# Fitting a minibinder to a basic patch on an HNH protein

How does a small protein hold on to a surface that is both greasy and positively charged? The site on this HNH domain-containing protein from Xanthomonadaceae is a helix bearing valines, glutamines and a histidine, with arginines and lysines on it and in nearby loops. A binder has to cover nonpolar surface without stranding polar groups away from water.

Target sequence: MSNKRLKSLRTNAFNAQSGRCYYCDRPMWLSSPGELGLRPRSARSYQCTAEHLVAQQDGGLDIPENVVAACCLCNLRRHQRPTPAPSPEVYRVQVQHRVAKGKWHSPGLRVAMTKASRGITIG

Starting minibinder, 86 residues: QQQEEEEREAKLRRLRAEFARVLARKEAGGDEEMANDDAMDILIEMLIVAPESKRRAILKEYAPHLSAYYYIGDDEDMDAMLALLQ

All structures and outcomes here come from a predictive model, not from measurement, and real binding may differ. Each round makes one or more replacements in the reference, the best design so far. The first reference is the starting design, which the model cannot place reliably on the target.

Round 1. I48T, in the binder's second helix, scores below the reference and is dropped. Threonine is smaller and more polar than isoleucine, so lost nonpolar surface may be the cost, but neither design has a dependable pose to check this against.

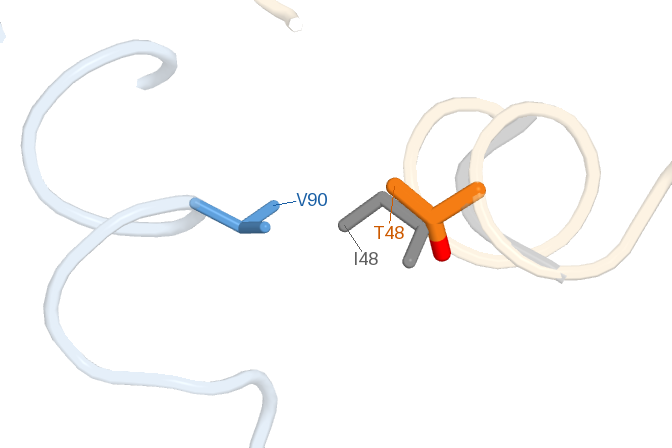
I48T near target V90, with the old side chain in gray, the new one in orange and the target in blue. In every panel, a dashed line is a polar contact in that particular model; the text counts only contacts that most of the models share.

Round 2. L85M, in the binder's fourth helix, scores about level with the reference, so leucine stays. Methionine is similarly sized and also nonpolar, which may be why little changes. The binder's placement remains uncertain.

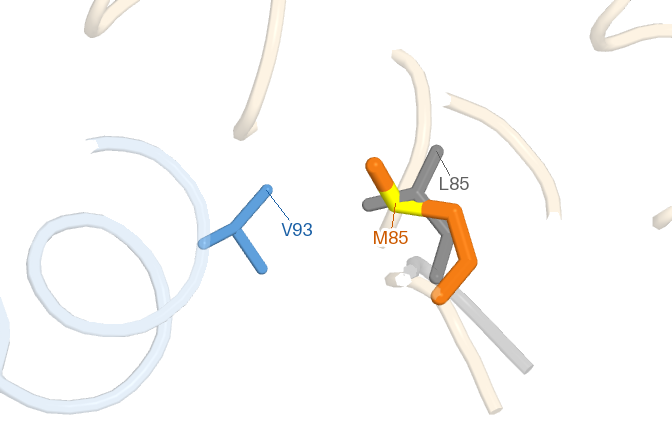
L85M beside target V93.

Round 3. M40F+D41N+M81H scores below the reference and is set aside. The binder's second helix gains an aromatic ring and loses a negative charge, while its fourth gains a polar ring. Without trustworthy contacts, these effects cannot be separated.

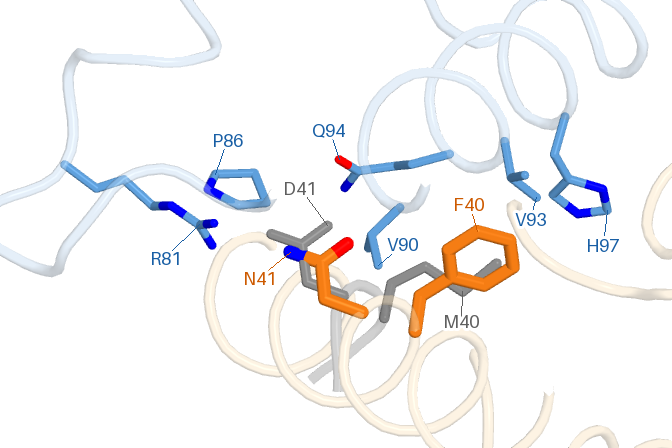
M40F and D41N with target R81, P86, V90, V93, Q94 and H97.

Round 4. With L84V, the design scores below the reference, and leucine is retained. Valine has a shorter reach and is less comfortable in a helix. Either could matter in the binder's fourth helix, though there is still no settled pose to consult.

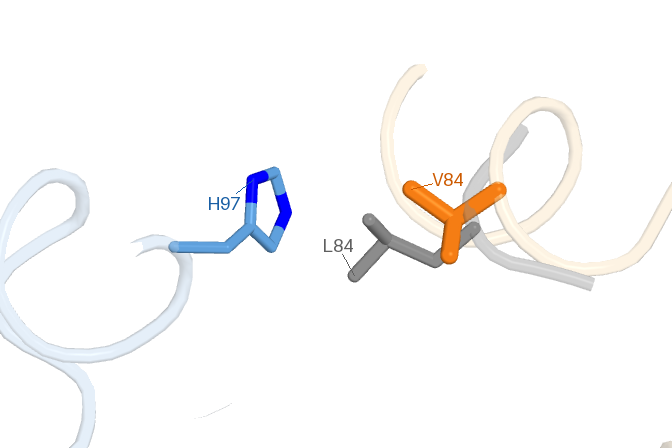
L84V near target H97.

Round 5. D37E+D41Q+M81Y scores below the reference and is discarded. It lengthens one acid on the binder's second helix, neutralizes another and puts a bulky ring on the fourth. The placement is too uncertain for contacts to explain the result.

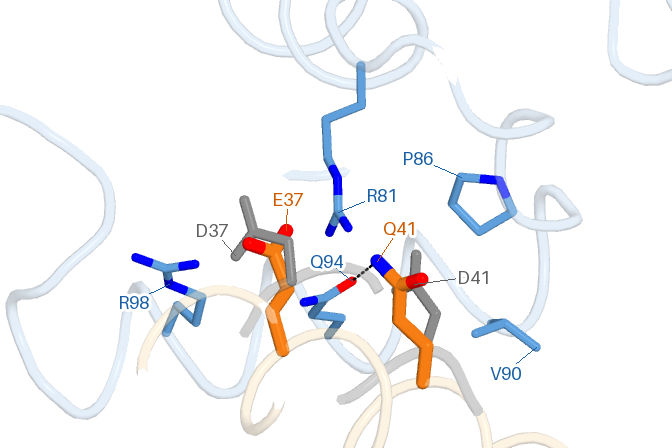
D37E and D41Q with target R81, P86, V90, Q94 and R98.

Round 6. Y71E, in a binder loop, scores above the reference and takes its place. The model now settles on a pose. The new glutamate forms a salt bridge with target K103, rests against target K101 and makes a backbone hydrogen bond to it. An acid beside these lysines plausibly anchors the loop in a way that neutral tyrosine cannot.

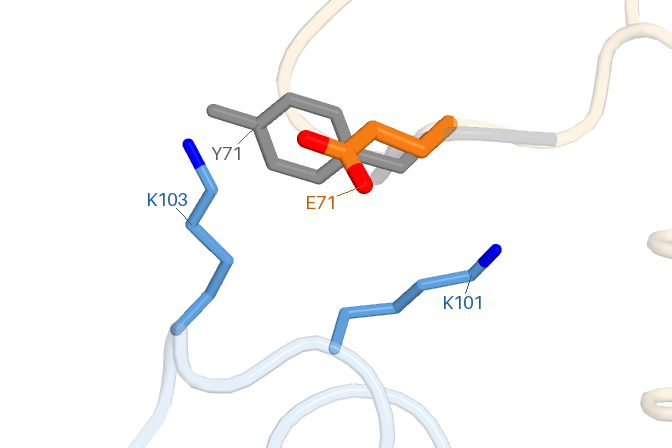
Y71E with target K101 and K103.

Round 7. L85Y scores far below the reference and is dropped. Binder L85 lies against target V93, and with tyrosine there the pose becomes uncertain. Since methionine makes little difference in round 2, albeit in an earlier design, the trouble is probably the rigid ring or its hydroxyl.

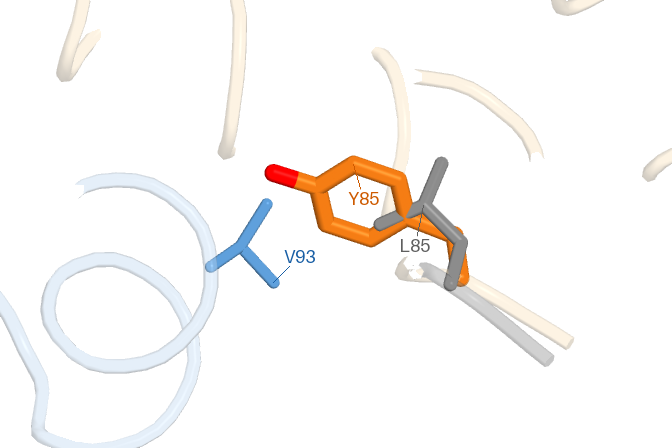
L85Y beside target V93.

Round 8. The pair D37E+Y70Q scores far below the reference, and neither is kept. Binder D37 touches target R81 and forms a salt bridge with R98, while binder Y70 leans on that same R98 and has a backbone hydrogen bond to target H97. The variant has no reliable placement. A longer acid might misalign the salt bridge, or glutamine might suit the loop poorly.

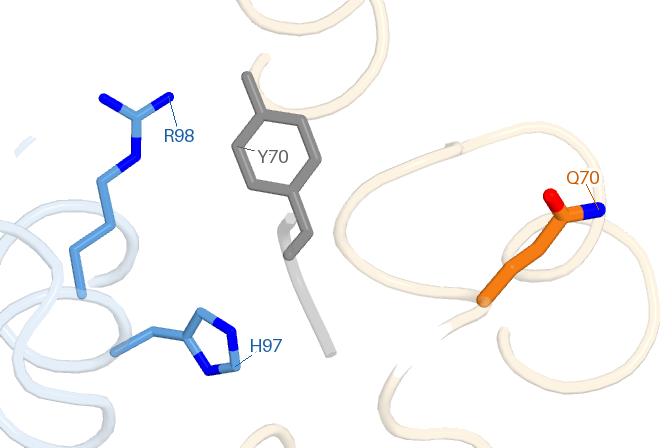
Y70Q with target H97 and R98.

Round 9. Y70E scores above the reference and is carried forward. The glutamate gives up tyrosine's contacts with target H97 and R98 and only grazes K101 and K103, but its neighbors rearrange. Binder Y69 gains a backbone hydrogen bond to target K103. Binder E71 trades its packing on K101 and salt bridge with K103 for a backbone hydrogen bond to H97 and a salt bridge with R98. The benefit may come from a more acidic loop fitting this basic patch as a whole.

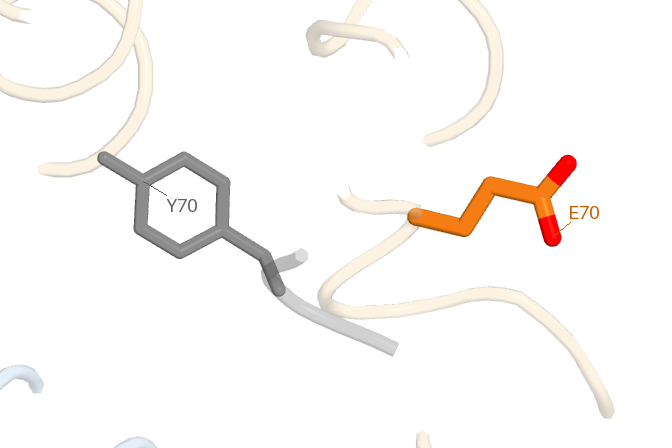
Y70E, with no target residue near enough to be drawn.

Round 10. D41F+E45D scores above the reference and replaces it. Binder D41 has a salt bridge with target R81, a hydrogen bond to Q94 and packing against P86 and V90. Phenylalanine loses the polar bonds but lies against all of those residues. Binder position 45 touches target V90 before and after.

The loop shifts too. Binder E70 takes over E71's bonds to target H97 and R98 and adds a further hydrogen bond to H97, while binder D77 stops packing against target K101. Broader packing or the reseated loop could explain the gain, and neither replacement can claim it alone.

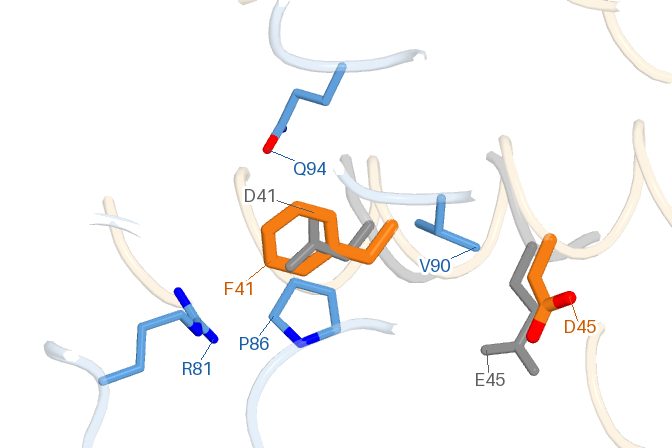
D41F and E45D with target R81, P86, V90 and Q94.

Round 11. With D38Q+D77M, the design scores far below the reference, so both aspartates stay. Binder D38, on the second helix, pairs with target R81, and binder D77, on the fourth, pairs with target K101. Neutral side chains cannot form these salt bridges, which likely explains why the pose is no longer well defined, though either loss could dominate.

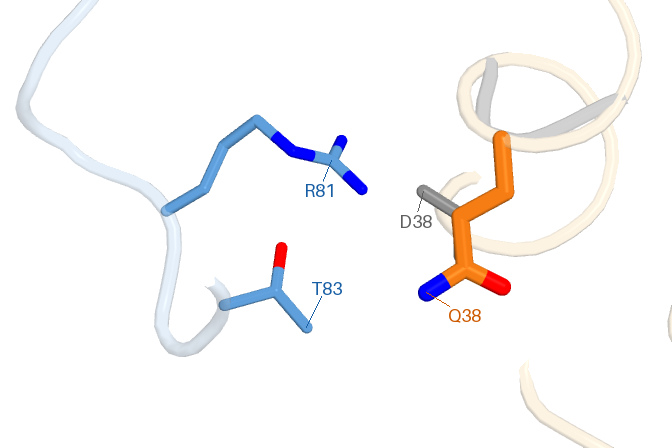
D38Q with target R81 and T83.

Round 12. A10E+F41Q+Y69K scores above the reference, and all three are adopted. Binder Q41 keeps the packing against target P86, V90 and Q94, loses R81 and adds a hydrogen bond to Q94. Binder position 10, on the first helix, has no steady target contact either way. In the loop, binder Y69 skims target R98 and K103, K69 skims only K103, and E71 stops packing on that lysine.

Glutamine's mix of packing and hydrogen bonding is an appealing explanation, but it is not tested alone, and it also appears in the lower-scoring combination of round 5.

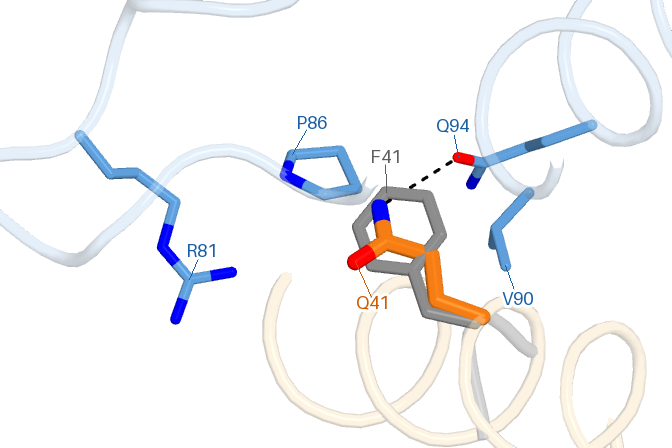
F41Q with target R81, P86, V90 and Q94.

Round 13. D37T scores far below the reference and is discarded. Threonine cannot reproduce binder D37's salt bridge with target R98, and the model loses confidence in the pose. Both combinations containing D37E also score below their references, so length may matter as well as charge, although other replacements cloud those comparisons.

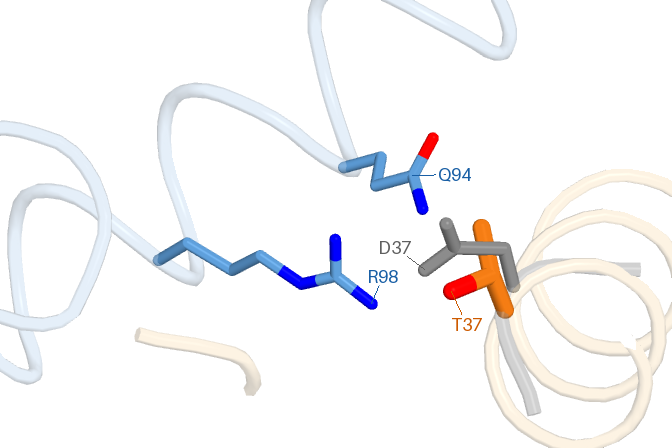
D37T near target Q94 and R98.

Round 14. The replacement M40K scores far below the reference, and methionine remains. Binder M40 nestles against target Q94 and H97, whereas the lysine variant cannot be placed reliably. Lysine probably brings a positive charge into a partly buried spot on an already basic surface.

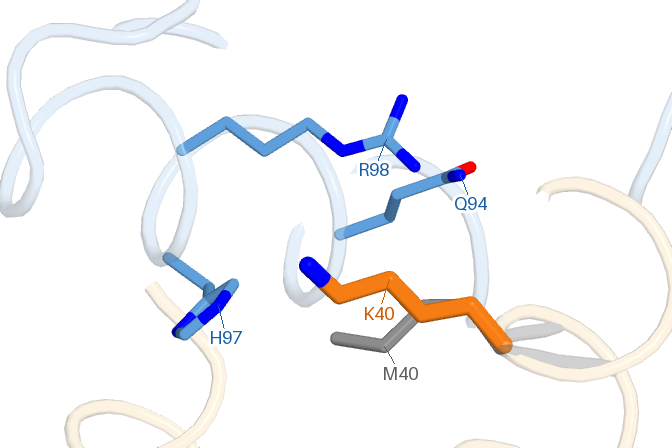
M40K with target Q94, H97 and R98.

Round 15. L84D scores far below the reference and is dropped. Binder L84 fits against target V93, Q96 and H97, and with aspartate no dependable pose remains. Even on a basic target, a short acid seems a poor substitute where the job is nonpolar packing.

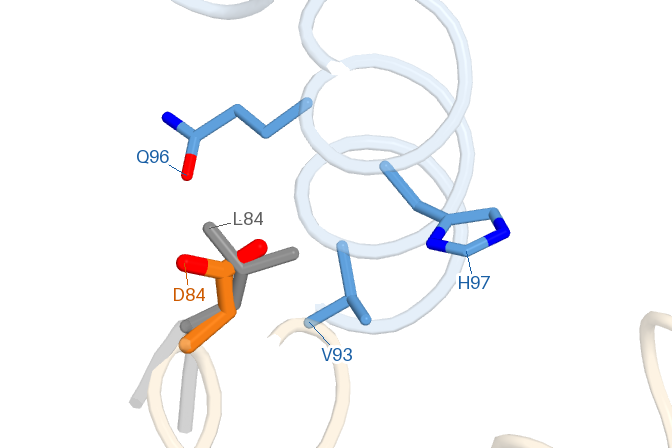
L84D with target V93, Q96 and H97.

Round 16. L84S scores far below the reference, leaving it unchanged. Leucine's packing against target V93, Q96 and H97 again gives way to an uncertain pose. Serine is neutral, so charge alone cannot explain this position's sensitivity. Together, valine, aspartate and serine suggest that leucine's reach and nonpolar bulk both count.

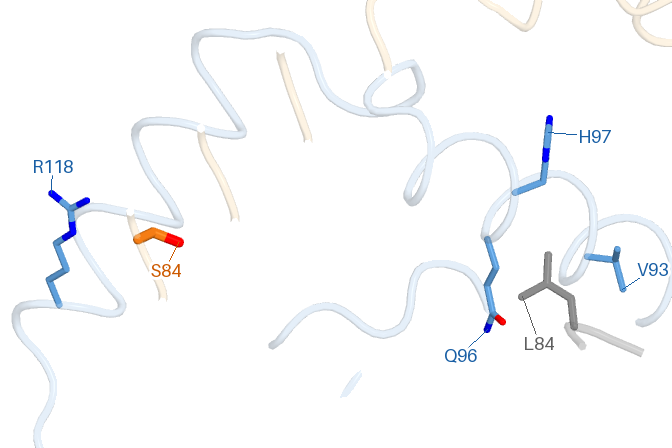
L84S with target V93, Q96, H97 and R118.

The best design overall comes from round 12. It carries A10E+D41Q+E45D+Y69K+Y70E+Y71E, scores far above the start and has a confidently predicted interface.

Final sequence: QQQEEEEREEKLRRLRAEFARVLARKEAGGDEEMANDDAMQILIDMLIVAPESKRRAILKEYAPHLSAKEEIGDDEDMDAMLALLQ

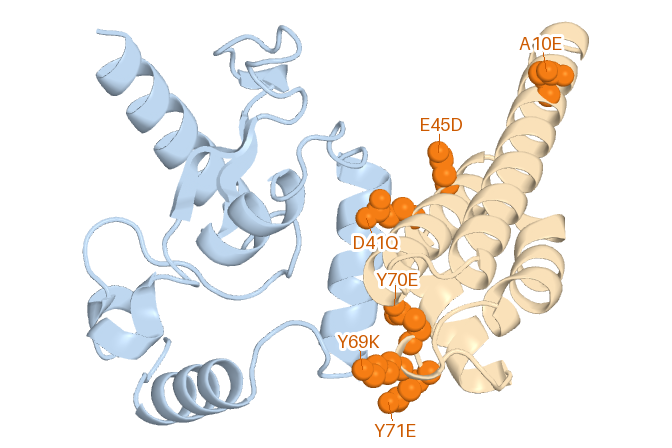
The whole final complex, with the target in pale blue, the binder in pale orange and side chains that differ from the start as orange spheres.

For this target, the predictions favor a nonpolar center flanked by acids. On the binder's second helix, M40, I44 and I48 together cover target E89, V90, V93, Q94 and H97. Binder I72, M81, L84 and L85 complete the packing around target V93, Q96 and H97, with the clearest case for leucine at 84. Binder position 41 accommodates phenylalanine or glutamine against target P86, V90 and Q94, though both are tested only in combinations.

Around that center, the predictions favor binder D37 and E70 facing target R98, binder D38 facing target R81, and binder D77 facing target K101. In the final model, binder E71 again rests on target K101 and pairs with K103. The loop glutamates at 70 and 71 are the only replacements that score above their references on their own.

What the predictions advise against is removing the salt-bridging aspartates (37, or 38 and 77 together), placing lysine at binder position 40, putting smaller or polar side chains at 48 or 84, and crowding position 85 with tyrosine.